The target is the YubB ferredoxin-like domain-containing protein from Bacteroidales.

Target sequence: MPNWAFTSYVVTGEKKEVCDLYEKMKSLEERDGSLVKNAFGRTWLGNLVTLLGGSWEKVFCRGWWSNLRKDCDDGALRFDTESAWAELKDVRQFLQSKYPSLNIYFQSEEPGMAIYETNDGDGEYFPERIKVDHREDGDEYFETWEEVYEHVTGITGVCVSSYGELCAATKAYNKEHPENCIYFNEFKTVEE

Starting binder, an 89-residue minibinder: MELNLDNLNYDNPELAKFQFTYEMAQVAAKADQVMEFNEEYKHLGKEIEELFEMVLEMQDEEDMEKAKEKMAEITEKAEELIKKVDAAQ

Folding the sequences together gives this model.
């Protein structure tokens, strides 16, 4: 079984190209079955590669998309994926080869190997760069370390106002709550 | 497939490990797809798991010179996997 990477995508570019990609993906969702037979069905990324004239065998595409939408305000195309092991870099490159105007931004997490990554270095589309996991409260995402400090102060009851204090407070808290630990991870910008 | 390790910044060990891990995840992903859709490549599953175990051991290594040695071993394995991926295409 692979580790599963969970990724959010924002696609920008010339309106015609963004709209065409959206319509192609939408058409695959609306088919009476998968374009290419696979275990993931209609929204397997290999169907998109095939529809656009590529060879899915040469493009890493082991995953599916969900939550496909086009934003009325900025015209951006958005969708999420679950994919085996890694973010779908090959699919991004393939799509850009078919649609030269596209910029494809992502933020991706694979907790099994502590991979938290983005190519949105300026935080224009993914400004929340810090994930805090607390089993009881669930996962929350924050833009700044100061917000994380406030959140963890609320959980632990210990005043946290610095990264060092964050580390100490979470370590002490986790010692007393081994089945309900606090973990935090920062999404880092990858070099491509 | 090409393995890109030219941009590792060893002056910042945590970023170097992060970027290395990112590249190895891409290798694992490509090998996994070859394995999943080709019966003659089903044996790659153990090689992918072994690659990840080595990456986790490298991540835990606090001595950066030893971590670099582990990276070199992992890279050799990754290059072998890449050859098999390329042959399957």
């Amino acid at each position: 079984m692979p580790n599963w990477a969970f990724t959010s995508y924002v696609v920008t570019g010339e309106k015609k190209e963004v709209c065409d990609l959206y319509e192609k993906m939408k058409s695959l969702e609306e088919r009476d079955g998968s374009l290419v037979k696979n275990a993931f069905g209609r929204t397997w990324l290999g169907n998109l590669v095939t529809l656009l004239g590529g060879s899915w065998e040469k493009v890493f595409c082991r995953g599916w998309w969900s939550n496909l939408r086009k934003d009325c305000d900025d015209g951006a195309l958005r969708f999420d994926t679950e994919s085996a092991w890694a973010e779908l870099k090959d699919v991004r490159q393939f799509l850009q080869s078919k649609y030269p105007s596209l910029n494809i931004y992502f933020q991706s997490e694979e907790p099994g190997m502590a991979i938290y990554e983005t190519n949105d270095g300026d935080g224009e589309y993914f400004p929340e760069r810090i994930k805090v996991d607390h089993r009881e409260d669930g996962d929350e995402y924050f833009e700044t370390w100061e917000e994380v400090y406030e959140h963890v102060t609320g959980i632990t009851g210990v005043c946290v106002s610095s990264y060092g204090e964050l580390c100490a407070a979470t370590k002490a808290y986790n010692k007393e709550h081994p089945e309900n630990c606090i973990y935090f991870n920062e999404f880092k910008t990858v070099e491509e | 497939m090409e393995l890109n390790l030219d941009n590792l910044n060893y002056d910042n060990p945590e970023l170097a490990k992060f970027q290395f891990t990112y590249e190895m995840a891409q290798v694992a992903a490509k090998a996994d797809q070859v394995m999943e859709f080709n019966e003659e490549y089903k044996h790659l599953g153990k090689e992918i798991e072994e690659l990840f175990e080595m990456v986790l051991e490298m991540q835990d290594e606090e001595d950066m010179e030893k971590a670099k040695e582990k990276m070199a071993e992992i890279t050799e394995k990754a290059e072998e996997l890449i050859k098999k991926v390329d042959a399957a295409q």

All structures and binding outcomes here are computed predictions, and none has been checked by experiment.

The first trial, Q26->F, is notable because it is predicted to impair binding severely. In the starting design, Q26 on binder helix 1 forms a hydrogen bond to the backbone of target E87 and rests against target K89. With phenylalanine there, no reliable bound arrangement emerges. The ring is bulkier than glutamine and cannot make the same hydrogen bond, and either difference could account for the loss. The starting design remains the incumbent, the best design so far.

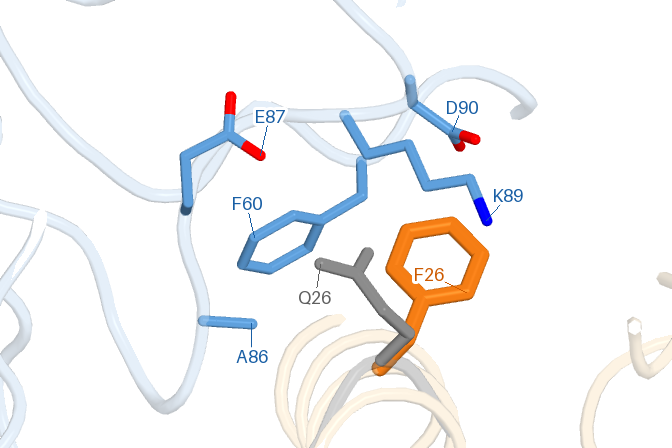
Q26->F is shown near target F60, A86, E87, K89 and D90, with the old side chain in gray, the new one in orange and target residues in blue. Each close-up shows one of several predicted models, with close polar atoms joined by dashes; some don't hold up in repeat predictions, and the text doesn't count them.

The next trial is F37->L: a much worse binder, by prediction. Binder F37, on helix 1, lies against target W44 and W56, whereas the leucine variant cannot be placed on the target with confidence. Leucine is still hydrophobic, so the result suggests that these tryptophans need the broad, flat face of an aromatic ring. F37 is retained.

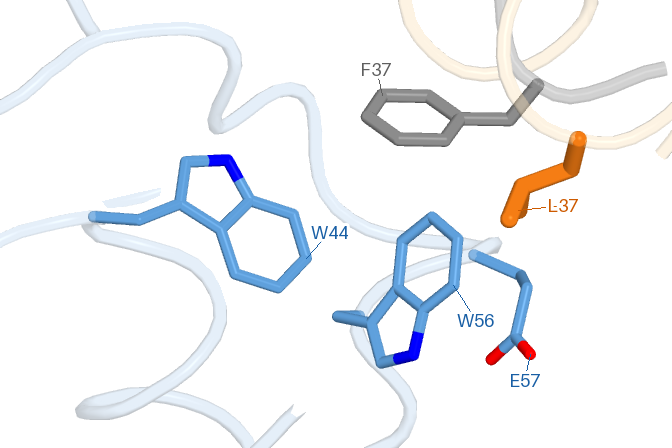
F37->L is shown with target W44, W56 and E57, with the variant superimposed on the earlier design's pose.

With E36->D, the binder is expected to bind the target about as well as before. Binder E36, on helix 1, contacts target R62 and forms a salt bridge with it, and the shorter aspartate preserves both interactions. Elsewhere, binder Q59 loses its hydrogen bond to the backbone of target M113, at no evident overall cost. Position 36 appears to tolerate a shorter reach, but the substitution offers no advantage and is not carried forward.

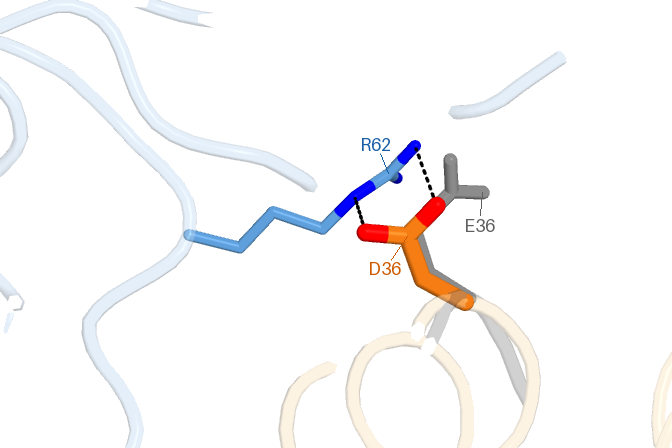
E36->D is shown beside target R62.

The predicted binding outcome for F52->W, relative to the incumbent, is a large loss. Binder F52, on helix 2, sits against target W85 and M113, and tryptophan touches the same residues, so the contacts alone do not explain the result. One possibility is that the larger indole fits poorly in a space suited to a phenyl ring. F52 stays.

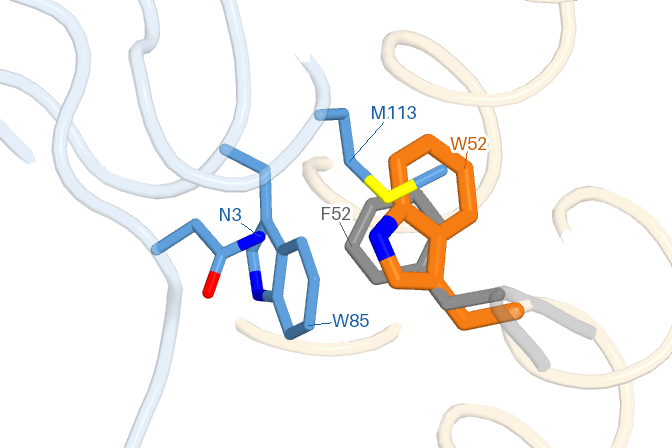
F52->W is shown among target N3, W85 and M113.

For E36->A, the modelled consequence for complex formation is no appreciable difference. Alanine still touches target R62, but the salt bridge made by the binder's glutamate is gone. Taken with the aspartate result, this suggests that the charge at position 36 contributes little, perhaps because binder D32 also pairs with R62 in the incumbent. The incumbent is unchanged.

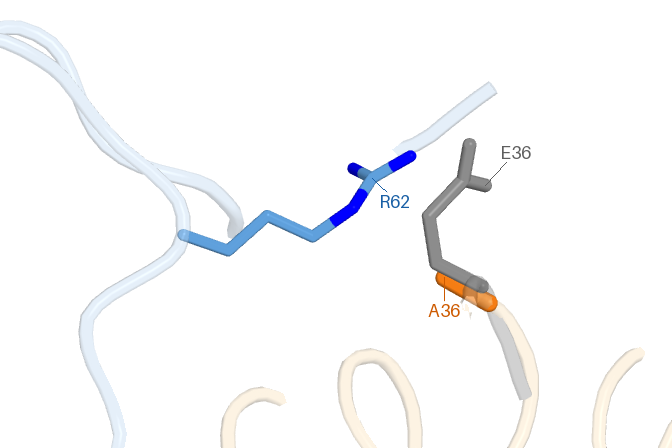
E36->A is shown next to target R62.

What E23->L does to predicted binding is weaken it greatly. Binder E23, on helix 1, only grazes target E191, and leucine makes no persistent contact with the target. The nearby changes are more telling: binder Q19 loses its hydrogen bond to the backbone of target E191, and binder Q26 loses its bond to the backbone of target E87. The substitution may shift how this stretch of helix sits, which would let a peripheral residue matter through its neighbors. E23 is kept.

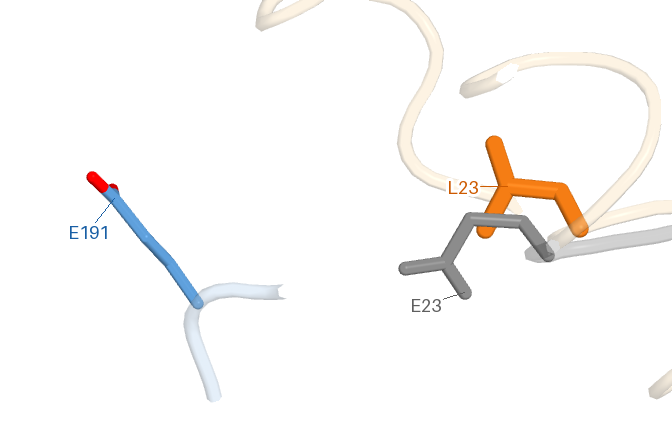
E23->L is shown near target E191.

L56->V merits attention because it is predicted to leave binding essentially unmoved. Binder L56, on helix 2, has only marginal contact with target G112 and M113, and the smaller valine makes no lasting contact. The hydrogen bond from binder Q89, in the terminal loop, to the backbone of target E57 also disappears. Neither interaction seems to carry much weight, and the incumbent stands.

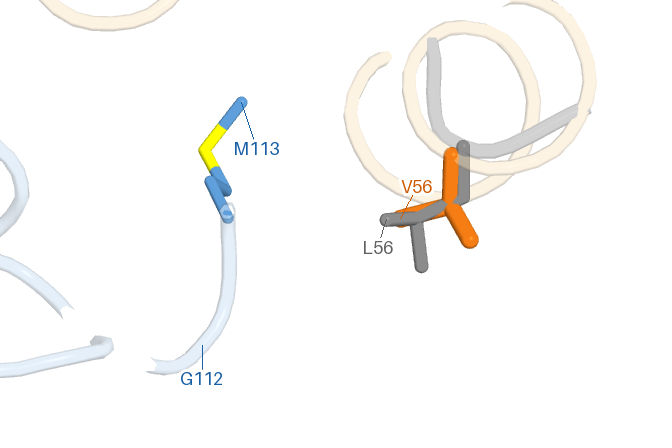
L56->V is shown with target G112 and M113.

Next is K30->M: a far worse binder in the prediction. Binder K30, on helix 1, lies against target F60 and forms a salt bridge with target D90. Methionine offers a similarly long, flexible chain without the charge, and the variant yields no dependable model of the complex. This suggests that the positive charge helps to position the starting design, and that hydrophobic bulk beside F60 cannot replace it. The substitution is discarded.

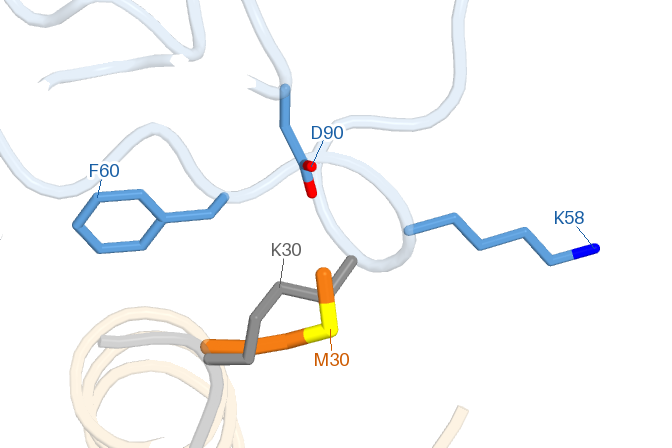
K30->M is shown with target K58, F60 and D90, with the variant overlaid on the earlier design's pose.

With Y22->F, the binder may well bind the target less avidly, according to the prediction. Tyrosine and phenylalanine at this helix 1 position both contact target E117 and V190, so the contacts do not account for the decline. The substitution removes only the hydroxyl group, and a plausible inference is that this acidic part of the target prefers a side chain with a polar tip. The incumbent keeps Y22.

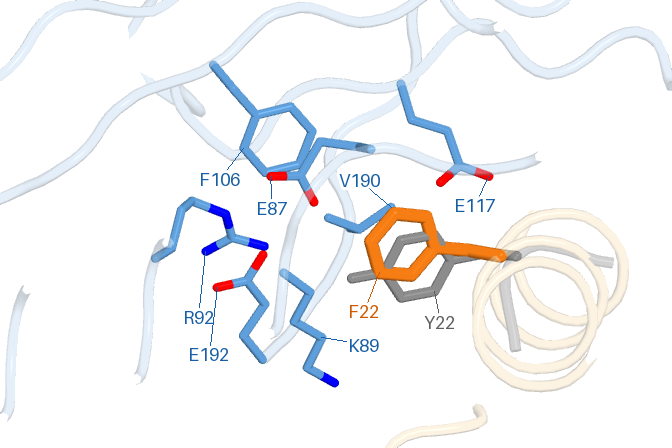
Y22->F is shown among target residues including E87, E117, V190 and E192.

Measured against the incumbent, the computed binding outcome for L56->R is a loss. Where the binder's leucine merely brushes target G112 and M113, arginine packs against M113 but gains no salt bridge. Since valine is tolerated here, the cost probably comes from placing a long, charged side chain beside a nonpolar residue, rather than from removing leucine. Closer contact is not in itself an improvement, and L56 remains.

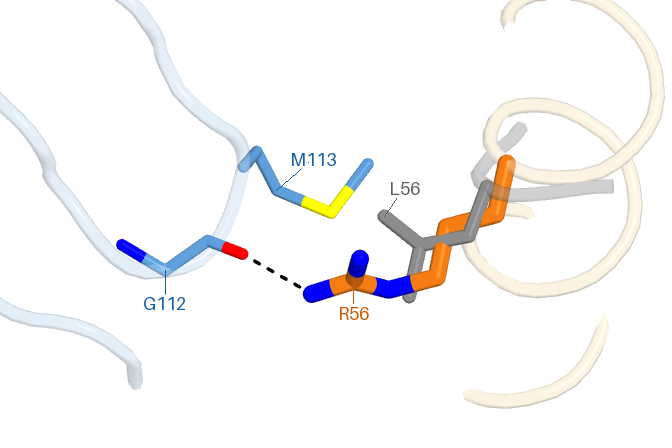
L56->R is shown beside target G112 and M113.

For A29->I, the predicted effect on complex formation is a large loss. Binder A29, on helix 1, touches target F60, while the isoleucine variant has no well-defined bound position. Isoleucine branches at its beta carbon, which puts bulk next to the backbone and is less favorable in a helix than alanine. That shape may prevent the helix from seating against the target. The substitution is not adopted.

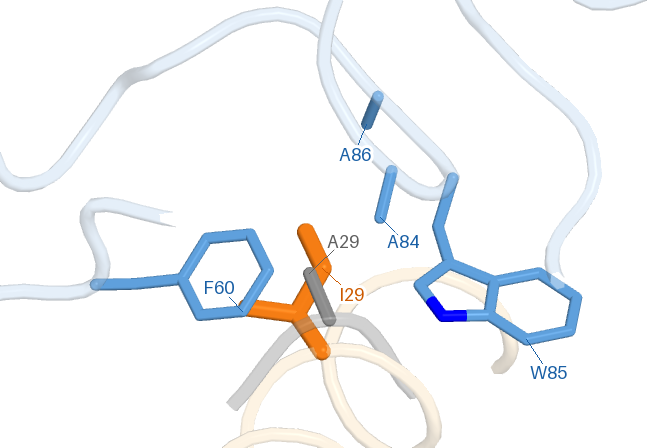
A29->I is shown with target F60, A84, W85 and A86.

What A29->L does to modelled binding is strengthen it. Leucine keeps alanine's contact with target F60 and also reaches target A84 and A86. Around it, binder Y22 gains a hydrogen bond to target E87, and binder D32 comes into contact with target P2. Binder Q33 now packs against target R62 but gives up its hydrogen bond to the backbone of target V59. Leucine and isoleucine have the same composition, so their opposite outcomes point to shape: leucine branches farther from the backbone and apparently fills nonpolar space that alanine leaves empty. This variant becomes the incumbent, and L29 is carried forward.

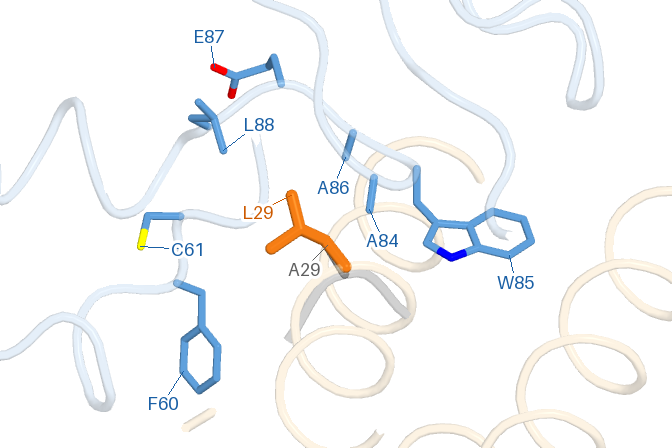
A29->L is shown among target residues including F60, A84, W85 and A86.

Q33->N is of interest because it is expected to impair binding sharply relative to the new incumbent. Binder Q33, on helix 1, forms hydrogen bonds to the backbone of target W56, C61 and R62 and lies against target F60 and R62. Asparagine retains only the F60 contact. In addition, binder L29 loses contact with target F60, and binder D32 with target P2. The amide is the same but its linker is one methylene shorter, which probably leaves it out of reach of the target backbone. Q33 is retained.

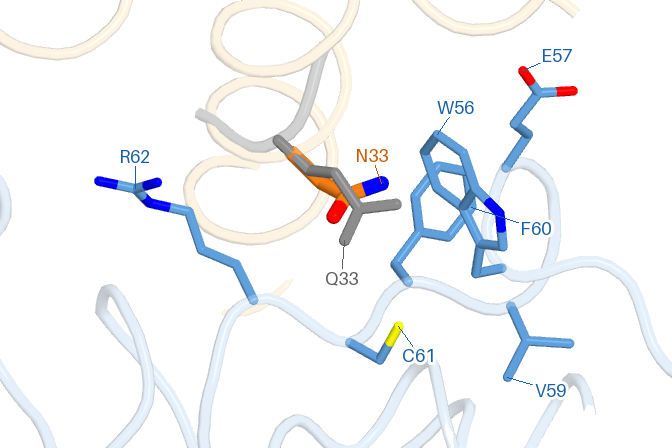
Q33->N is shown with target residues including W56, F60, C61 and R62.

The same shortening is applied in Q26->N: a much poorer predicted binder. Asparagine loses glutamine's hydrogen bond to the backbone of target E87 and only skims target A86, E87 and K89. Binder Y22 also loses its hydrogen bond to E87, and binder Q19 disengages from target E191. New contacts from binder F18, L29 and F37 to target I115, L88 and N38, respectively, do not compensate. Together with the phenylalanine result, this suggests that position 26 needs both a hydrogen-bonding group and the length to deliver it. The incumbent is unchanged.

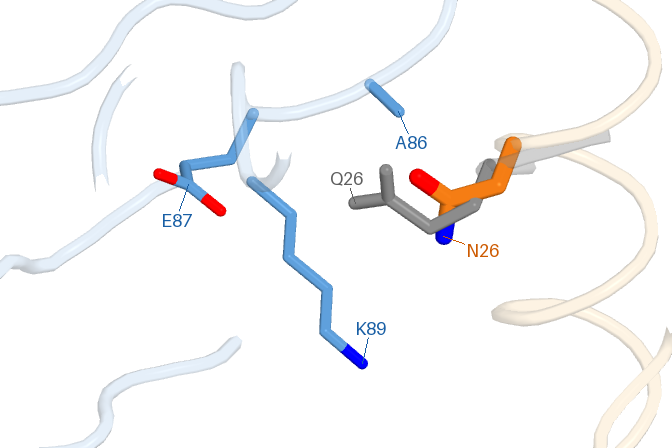
Q26->N is shown near target A86, E87 and K89.

With Y22->R, the binder is predicted to bind the target more avidly. Arginine preserves tyrosine's contacts with target E117 and V190, and exchanges the hydrogen bond to target E87 for salt bridges with target E117 and E192. Binder F18 shifts its contact from target E117 to I115, binder F52 reaches target N3, and binder Q19 loses its hydrogen bond and packing with target E191. Charge complementarity is the likely source of the gain. It also fits the phenylalanine result, since this acidic patch seems to reward a polar tip and especially a positive one. The variant becomes the incumbent.

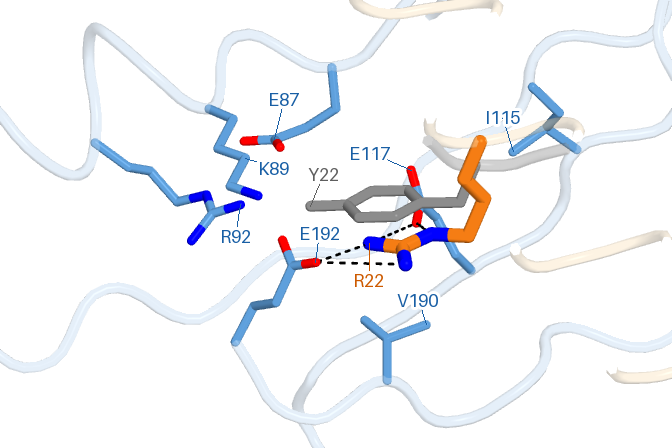
Y22->R is shown among target residues including E87, E117, V190 and E192.

The best design overall combines A29->L and Y22->R. It is predicted to bind far better than the starting design, and its interface is modelled with confidence.

Final binder: MELNLDNLNYDNPELAKFQFTREMAQVALKADQVMEFNEEYKHLGKEIEELFEMVLEMQDEEDMEKAKEKMAEITEKAEELIKKVDAAQ

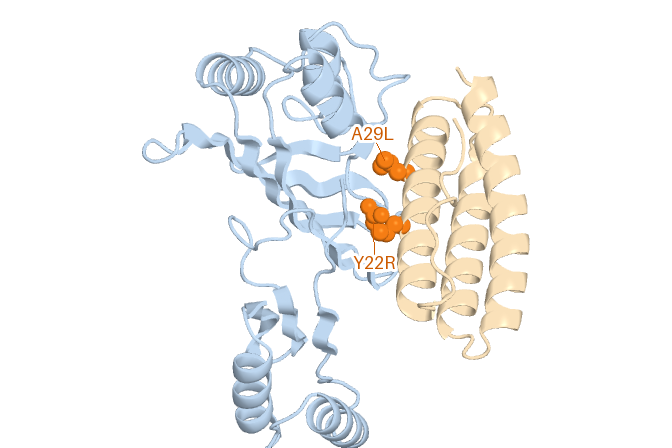
The whole final complex is shown with the target in pale blue, the binder in pale orange and the side chains that differ from the start as orange spheres.

The predictions favor a binder whose helix 1 carries most of the interface, with side chains matched closely in length and shape. Position 22 is best served by arginine, facing target E117 and E192, and position 29 by leucine, against target F60, A84 and A86. Glutamine is preferred at positions 26 and 33, where it reaches the target backbone at E87 and at W56, C61 and R62, respectively. Phenylalanine is favored at position 37, against target W44 and W56, and at position 52 on helix 2, against target W85 and M113.

Binder K30 and E23 are also worth keeping, although K30 contacts target F60 without the D90 salt bridge in the final model, and the role of E23 appears indirect. Binder F18 lies against target I115, Y116, K188 and V190, and binder D32 engages target R62 and W85, but neither position is tested by substitution. Position 36 accepts aspartate or alanine, and position 56 accepts valine, without predicted benefit.

The predictions disfavor shortening either glutamine to asparagine, placing phenylalanine at 22 or 26, and using beta-branched isoleucine at 29. They likewise argue against leucine at 23 or 37, methionine at 30, tryptophan at 52 and arginine at 56.